The target is a DUF4276 family protein from Corynebacterium.

Target sequence: MAEPYIYAQLLREGSSDDGLRSILEATLLSVGCDLNSRVEIAPYPSGDKTVLGGLNNLLKQVQPHVVFVHRDADNAGADDRLKEIQEAANQASIDTATDAPVIPVIPVKETEAWILWALHHPEFRSTIPGMDSPDLVPYKTIEHCSAKERLFEIHSKWAEDRGGKRNRRDRFERDRSTWLQNITNVSYLKGCPSFEELYRRCEDLIRTL

Starting antibody Fv, with the heavy and light chains each numbered sequentially: VH: EVQLVESGGGLVQPKGSLKLSCAASGFTFSNYQMNWVRQAPGKGLEWVARIRIDYNDYVTYYADSVKDRFTISRDDSQSMLYLQMNNLKTEDTAMYYCVRQVYPYWGQGTSVTVSS VL: DIQMTQSPASLSASVGETVTITCRASGNIKRFLAWFQQKQGKSPQLLVYNAKNLADGVPSRFSGSGSGTQYSLKINSLQPEDFGSYYCQHAYTDRSTFGGGTKLEIK

Predicted complex (target, then binder):
């Protein structure tokens, strides 16, 4: 039927990050985009898996209104990832002769930080049966620690309390992906600096369209 | 289905006060900015006030005609929107509508008459 | 504040005709513009959002267009149920204002 007014694509690092779709859609809703703003997962790149390769592959196949490009900050830092994404976006515009806006999505230091932040909220915890009293990571620590390892520790205790086995990496990755998808309300990430940067970028986009 | 039901309207004397309510259902109320819009008898639509969500610290905006007299507020736990109207004037006489910001749904309205 | 100037204020037309209602904004509103229809004695209902997108259930004979400061609502092949009042509203700034309205009457 009719296409959404904002047709967005997510170019993410791996399939376990597909859950970022949920918070991106909630962000677009919160900044006042139209009702039909949907975020789709970008098509699989055919060879070159750099940000530029992914953007070129995507933009040859579809014409989105916006592309979200996800890169964890990791040890390189948010500024280096921002520069990487901006340079790739500029080159992809030349390579494909299109001008779709690109919005960097850069969790600090990694996507798990946003899950750790959301765990402070009882409403978010209620989406995870048995997650009533996790060992919360303090807000001021979350963007300065190994968020993946801290979340793995929380997951291990949660799984053990439910009769499961600790230290199961395959189960962690699956459950982490589900927990990420449950971040459906921007309020769960209120105050998180790397999320506030994403929110600001979305607000700026709306004002320049 | 999305429903917005206004209440609290009535007859009030000039300089009086009145508090309007709007009960929301059928959507996640806390995710949406909300508005009050009014329509004087036989006249067009006039935007009155808007309130954003918890993420934005519930920032509010007002039309010049009501600023400092009206206060918009919300209770996300009860899915309720409110409009406190103070120092009412005869020109505030109107049907008052509760309106959702994104993909606007409108309530049926509640009537306010300000008359001696 | 951005002022919305809507024209015409009233319009008479016959079933089957095509009509156009316009809104001009005093500043660029970046297509953050909605159109509403209000039938006598009823609440307004959304027709068009973001200048061009039809709301669910709105017939394709309605179309919105425009950018910058100039916007239009076009109704092709008028039907009896299309008569009533039409309003534009911008949602670009914090203070969202309405146009003065257009009353569409049957000739």
């Amino acid at each position: 039927m009719a296409e959404p007014y904002i047709y967005a694509q997510l170019l993410r690092e791996g399939s376990s990050d597909d859950g970022l779709r949920s918070i991106l859609e909630a962000t677009l809703l919160s900044v006042g985009c139209d009702l039909n703003s949907r975020v789709e997962i970008a098509p699989y790149p055919s060879g070159d898996k750099t940000v530029l390769g992914g953007l070129n592959n995507l933009l040859k196949q579809v014409q989105p209104h916006v592309v979200f490009v996800h890169r964890d900050a990791d040890n390189a830092g948010a500024d280096d990832r921002l520069k990487e994404i901006q340079e790739a976006a500029n080159q992809a515009s030349i390579d494909t002769a299109t001008d779709a806006p690109v919005i960097p999505v850069i969790p600090v230091k990694e996507t798990e930080a946003w899950i750790l932040w959301a765990l402070h909220h009882p409403e978010f915890r209620s989406t995870i049966p048995g997650m009533d009293s996790p060992d919360l990571v303090p807000y001021k620590t979350i963007e300065h620690c190994s968020a993946k390892e801290r979340l793995f520790e929380i997951h291990s205790k949660w799984a053990e309390d439910r009769g499961g086995k600790r230290n199961r990496r395959d189960r962690f990755e699956r459950d982490r992906s589900t927990w990420l998808q449950n971040i459906t309300n921007v309020s769960y990430l209120k105050g998180c600096p790397s999320f506030e940067e994403l929110y600001r970028r979305c607000e700026d986009l709306i004002r320049t369209l | 289905e999305v429903q917005l039901v206004e209440s609290g309207g009535g007859l009030v004397q000039p300089k009086g006060s009145l508090k309007l309510s709007c009960a929301a259902s059928g959507f996640t109320f806390s995710n949406y900015q909300m508005n009050w819009v009014r329509q004087a008898p036989g006249k067009g639509l006039e935007w009155v006030a808007r309130i954003r969500i918890d993420y934005n610290d519930y920032v509010t905006y007002y039309a010049d005609s009501v600023k400092d007299r009206f206060t918009i507020s919300r209770d996300d736990s009860q899915s309720m929107l409110y409009l406190q109207m103070n120092n009412l004037k005869t020109e505030d006489t109107a049907m008052y509508y509760c309106v959702r910001q994104v993909y606007p749904y409108w309530g049926q309205g509640t009537s306010v008459t300000v008359s001696s | 504040d951005i002022q919305m100037t809507q024209s015409p204020a009233s319009l008479s037309a016959s079933v089957g005709e095509t009509v156009t209602i316009t809104c001009r904004a005093s500043g660029n509103i970046k297509r953050f513009l909605a159109w509403f229809q209000q039938k006598q004695g009823k609440s307004p209902q959304l027709l068009v959002y973001n200048a061009k997108n039809l709301a669910d259930g709105v017939p394709s004979r309605f179309s919105g267009s425009g950018s910058g400061t100039q916007y239009s609502l076009k109704i092709n092949s008028l039907q009896p149920e299309d008569f009533g009042s039409y309003y534009c509203q911008h949602a670009y700034t914090d203070r969202s204002t309405f146009g003065g309205g257009t009353k569409l009457e049957i000739k």

All structures and binding effects described here are computed predictions, not laboratory measurements.

## Variant 1

Heavy D57, in CDR-H2, forms a salt bridge with target K190. What happens when heavy D57G removes the side chain?

Result: The variant ranks worse, and the starting design remains the template. No reliable pose emerges, but the lost charge pair or glycine's flexibility may be responsible.

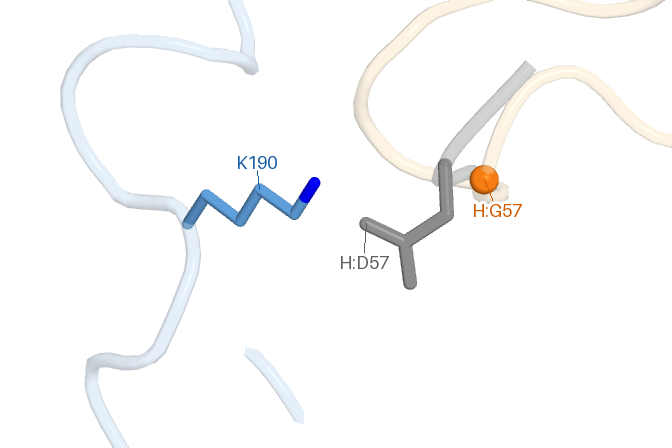
Heavy D57G beside target K190, with the old side chain gray, the new one orange and target residues blue. These views use one predicted model apiece and draw its polar contacts as dashes; some don't hold up in repeat predictions, and the text doesn't count them.

## Variant 2

Heavy N31 hydrogen-bonds to target N185, light N50 bonds to target D34, and light N53 grazes target Y5 and D34. How does heavy N31K + light N50F + light N53F fare?

Result: Predicted affinity rises sharply, and this becomes the template. Heavy K31 lies against target L29 and bonds to the backbone of target T184. Light F50 rests on target L35, while light F53 brushes target P4. Added nonpolar contact probably helps, though this comparison cannot divide the credit.

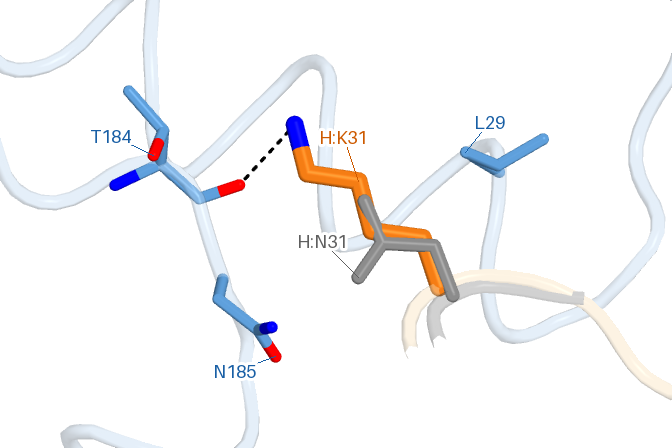
Heavy N31K with target L29, T184 and N185.

## Variant 3

Heavy Y103, in CDR-H3, now only skims target D34. What comes of trading its ring for a flexible, positive side chain in heavy Y103K?

Result: The mutation is predicted to be helpful and joins the template. Heavy K103 bonds through its backbone to target D34 and leans on target N36. Light F32, F50 and Y92 gain contacts with target C33, H65 and I206, respectively, while heavy D54 loses its bond to target S187. Lysine may fit better beside this acid-bearing loop.

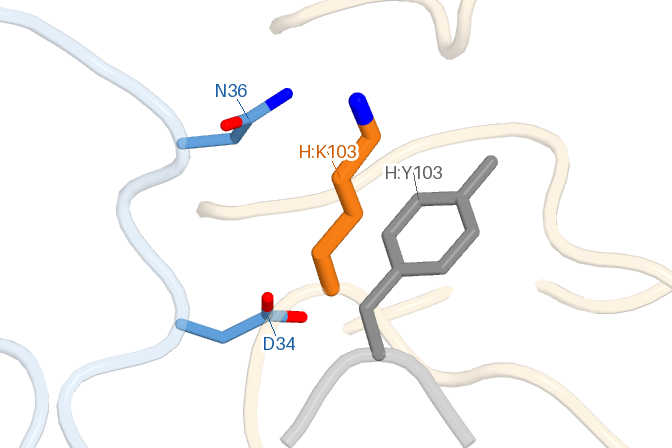
Heavy Y103K with target D34 and N36.

## Variant 4

Heavy N56 hydrogen-bonds to target Y199, heavy P104 grazes target D34, and light Y92 covers target I206 and R207. Where does heavy N56Y + heavy P104Q + light Y92R rank?

Result: It ranks far worse and is dropped. The binder cannot be placed with confidence, so contacts cannot explain the loss or single out a mutation.

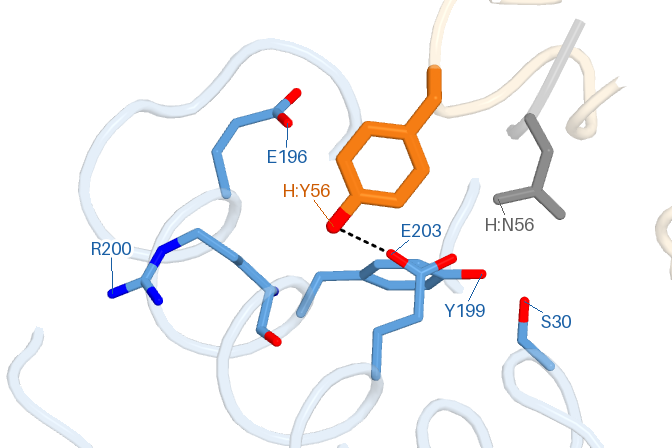
Heavy N56Y with target S30, E196, Y199, R200 and E203.

## Variant 5

Light F53, in CDR-L2, now sits against target H65. What does restoring the original residue with light F53N do?

Result: Predicted affinity falls steeply, so the phenylalanine stays. Light N53 makes only glancing contact with target Y5. This isolates the value of light F53, whose ring probably covers surface that a small amide cannot.

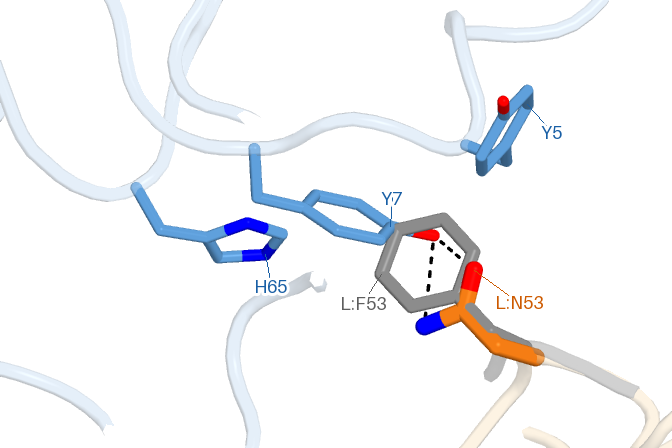
Light F53N with target Y5, Y7 and H65.

## Variant 6

Heavy K31 contacts target L29, T184 and N185. Light R31 brushes target H65, and light F50 rests on target L35 and H65. What follows from heavy K31H + light R31T + light F50A?

Result: A much weaker binder is expected, and the template stands. In a shifted pose, heavy H31 keeps only target N185, light T31 has no stable partner, and light A50 hardly reaches target L35. Contacts with target C33 and I206 also go, suggesting a broad loss of packing.

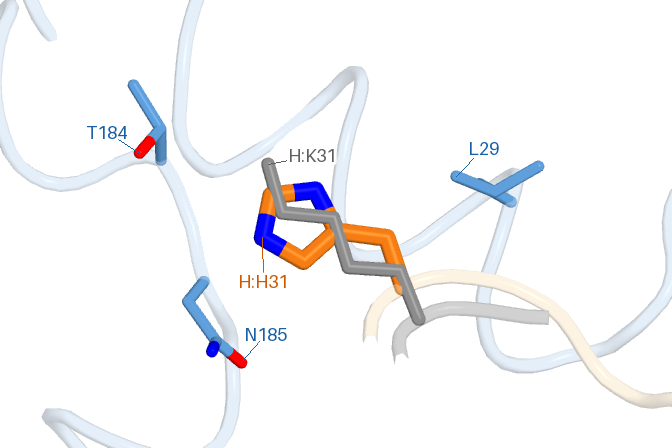
Heavy K31H with target L29, T184 and N185.

## Variant 7

Heavy N56 bonds to target Y199, heavy P104 skims target D34, and light F53 meets target H65. How does heavy N56S + heavy P104F + light F53N compare?

Result: This combination ranks far worse and is set aside. The binder sits differently: heavy S56 has no lasting contact, heavy F104 meets target R207 and T208, and light N53 bonds to the backbone of target D99. Light F53N is already predicted to be very harmful alone, so the other two mutations cannot be judged.

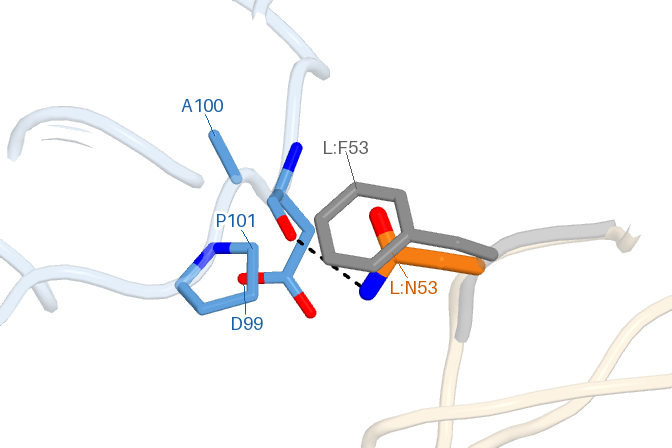
Light F53N near target D99, A100 and P101, with the old binder laid onto the new pose.

## Variant 8

Heavy K103 engages target D34 and N36, heavy P104 grazes target D34, and light F50 covers target L35 and H65. What is the effect of heavy K103F + heavy P104R + light F50Y?

Result: Predicted affinity falls, leaving the template unchanged. The pose shifts, both new heavy residues merely brush the target's D34 loop, and light Y50 moves to target Y5. Hydrogen bonds appear elsewhere, but apparently do not repay the packing lost on target L29, S30 and G32.

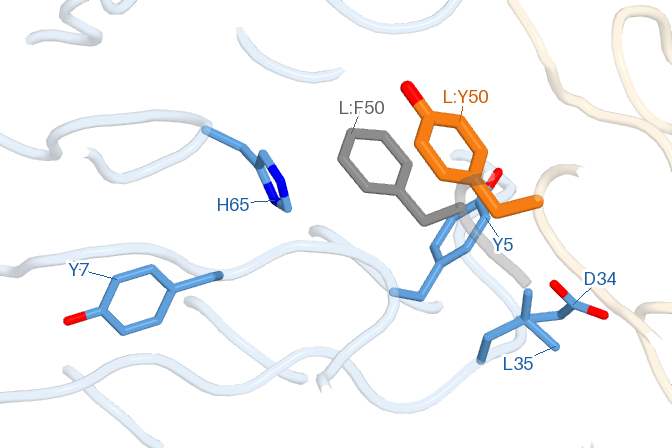
Light F50Y with target Y5, Y7, D34, L35 and H65.

## Variant 9

In CDR-H1, heavy K31 touches target L29, T184 and N185, while heavy Q33 bonds to the backbone of target S30. Does heavy K31N + heavy Q33F help or hurt?

Result: The pair is predicted to be very harmful and is not kept. Heavy N31 bonds to target T184 and N185 but leaves target L29, and heavy F33 rests on target S30 without the hydrogen bond. The heavy chain gains contacts elsewhere, while the light chain loses some with target C33, H65 and I206. Lost packing may again outweigh the gains.

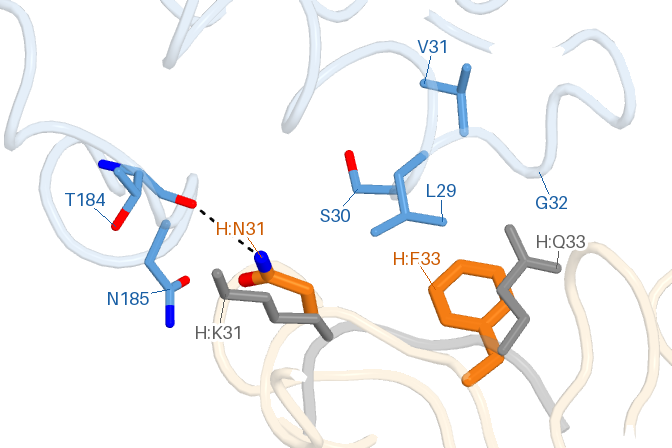
Heavy K31N + heavy Q33F with target L29 to G32, T184 and N185.

## Variant 10

What about heavy K31N alone, which shortens the side chain lying against target L29 and N185 and removes its charge?

Result: It ranks far worse, and lysine is retained. Heavy N31 still bonds to the backbone of target T184, and heavy D54 regains its bond to target S187, but this position's packing is gone. Lysine's advantage therefore seems to come from its long hydrocarbon stem, or perhaps its charge.

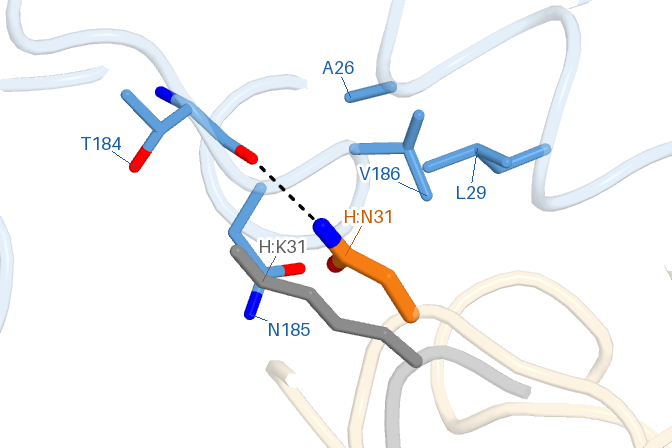
Heavy K31N with target A26, L29, T184, N185 and V186.

## Variant 11

Heavy V102 nestles against target L29 and G32. How does this site respond to heavy V102R?

Result: The variant is expected to be a far weaker binder, so valine stays. There is no dependable pose, but a long, charged side chain plausibly fits poorly where a compact, nonpolar one meets the target.

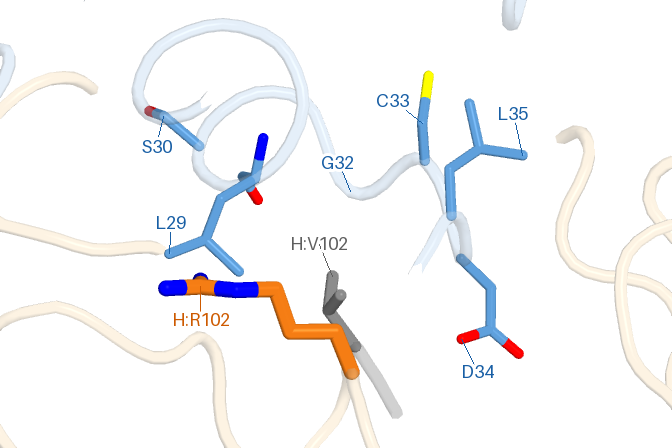
Heavy V102R near target L29, G32 and their neighbours, with the variant laid onto the template's pose.

## Variant 12

Heavy K103 leans on target N36 and uses its backbone to bond to target D34. What changes with the small, polar side chain of heavy K103S?

Result: The mutation is predicted to be harmful and is discarded. Heavy S103 only grazes target P4, D34 and N36, although heavy D54 recovers its bond to target S187. With both serine and tyrosine ranking below lysine, flexible reach or positive charge probably matters here.

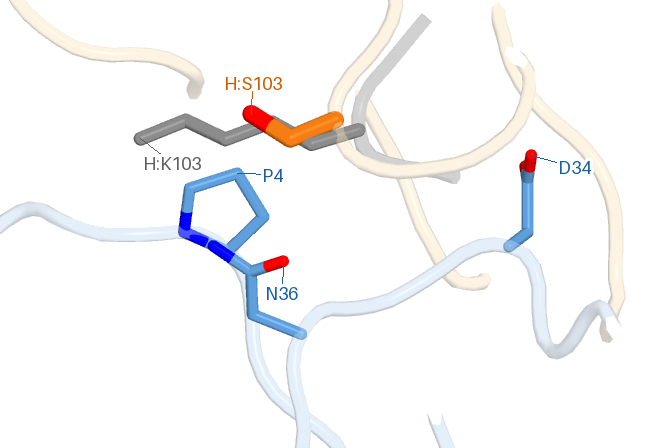
Heavy K103S with target P4, D34 and N36.

## Variant 13

Heavy K31 lies across target L29 and N185 and bonds to the backbone of target T184. What does an aromatic ring do there, in heavy K31Y?

Result: Predicted affinity falls sharply, and the template holds. Heavy Y31 bonds to target T184 and presses against it and target N185. Like asparagine and histidine, however, it misses target L29, suggesting that reaching this leucine counts for more than bulk.

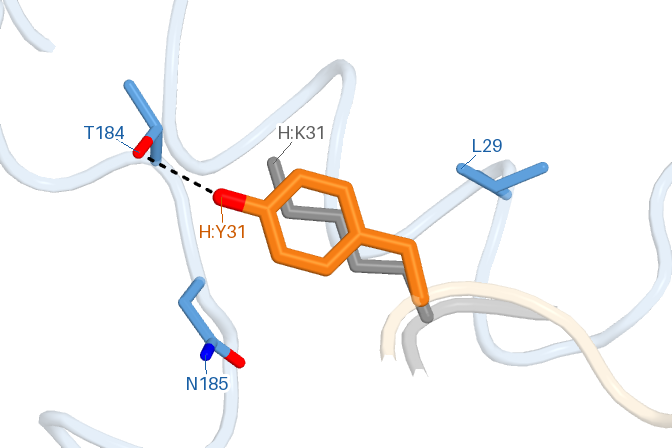
Heavy K31Y with target L29, T184 and N185.

## Variant 14

Heavy P104 lightly touches target D34, and light Y92, in CDR-L3, covers target I206 and R207. Which way does heavy P104F + light Y92V move the ranking?

Result: The pair ranks better and becomes the template. Heavy F104 still only skims target D34, and light V92 keeps target I206. New hydrogen bonds link heavy K103 to target S37 and light Y49 to target R38. The benefit may thus be indirect, and neither mutation can be credited alone.

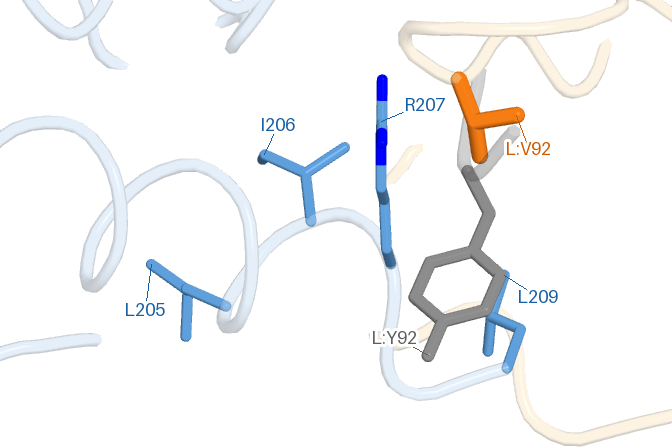
Light Y92V with target L205, I206, R207 and L209.

## Variant 15

Heavy Y32 rests on target L29, heavy Q101 brushes target G32, and light F53 now lies on target L35. What should we expect from heavy Y32S + heavy Q101L + light F53V?

Result: The variant ranks far worse and is not carried forward. The binder adopts another pose, in which none of the new residues holds a contact with the target. Removing aromatic cover from both leucines is a plausible cause.

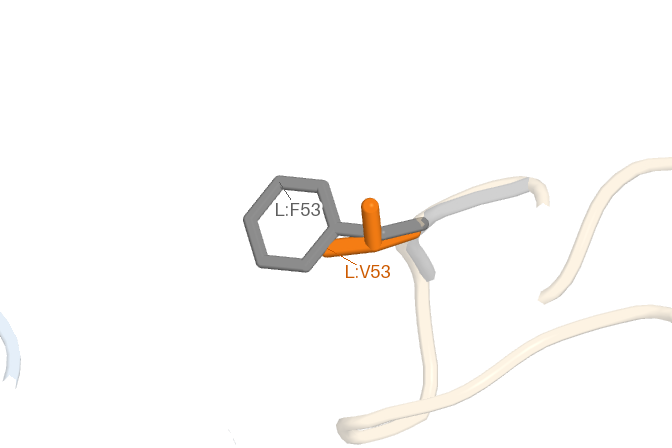
Light F53V, with the old binder laid onto the new pose and no target residue near enough to draw.

## Variant 16

Heavy R52 bonds to target Y199 and the backbone of target S30. It forms a salt bridge with target E203, yet also sits near the positive target R207. How does heavy R52I tip this balance?

Result: A far weaker binder is predicted, so arginine remains. No trustworthy pose is found. The polar network, which isoleucine cannot supply, is presumably worth more than any relief from repulsion.

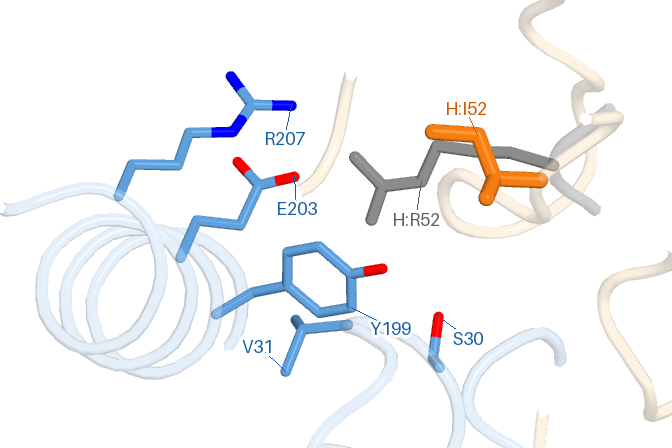
Heavy R52I near target S30, Y199, E203 and R207, with the variant laid onto the template's pose.

## Variant 17

Heavy Y55 sits among target V186, K190, F195 and Y199. What does heavy Y55R do?

Result: Predicted affinity falls a long way, and tyrosine is kept. The pose is uncertain, but arginine would bring charge into a largely nonpolar patch beside target K190, a likely mismatch.

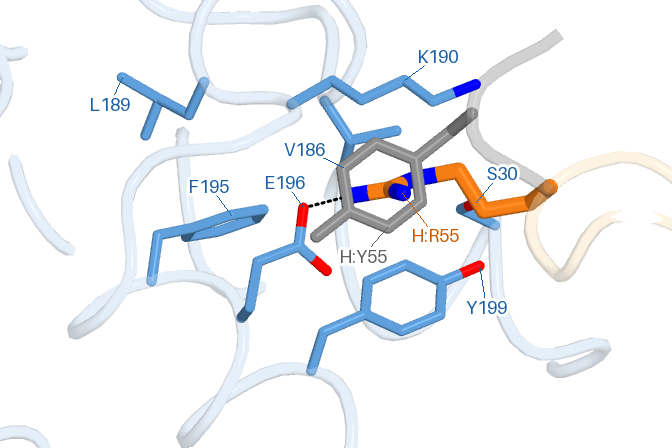
Heavy Y55R with target V186, K190, F195, Y199 and their neighbours.

## What the target wants

The best design is variant 14, which ranks far better than the start. It carries heavy N31K + heavy Y103K + heavy P104F + light N50F + light N53F + light Y92V.

Final sequence: VH: EVQLVESGGGLVQPKGSLKLSCAASGFTFSKYQMNWVRQAPGKGLEWVARIRIDYNDYVTYYADSVKDRFTISRDDSQSMLYLQMNNLKTEDTAMYYCVRQVKFYWGQGTSVTVSS VL: DIQMTQSPASLSASVGETVTITCRASGNIKRFLAWFQQKQGKSPQLLVYFAKFLADGVPSRFSGSGSGTQYSLKINSLQPEDFGSYYCQHAVTDRSTFGGGTKLEIK

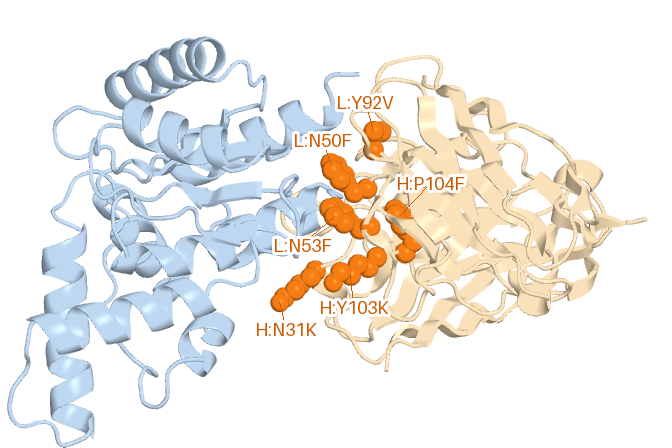
The final complex, with the target pale blue, the binder pale orange and side chains that differ from the start as orange spheres.

The predictions favor nonpolar cover for target L29 and L35. Target L29 takes the long lysine at heavy 31, the ring of heavy Y32 and the compact heavy V102. Target L35 takes light F50 and F53, though only the latter is tested alone. Along the target's polar loop from D34 to R38, lysine is preferred at heavy 103.

Around target K190, Y199 and E203, the predictions favor keeping CDR-H2 intact: arginine at heavy 52 for its polar network, an aromatic ring at heavy 55 for the nonpolar patch, and an acid at heavy 57 opposite target K190. Light V92, on target I206, and heavy F104 are supported only as a pair.

The predictions argue against arginine at heavy 55 or 102, against shortening either introduced lysine, and against stripping rings from the target's leucines. In these models, extra hydrogen bonds do not rescue variants that give up packing on target L29.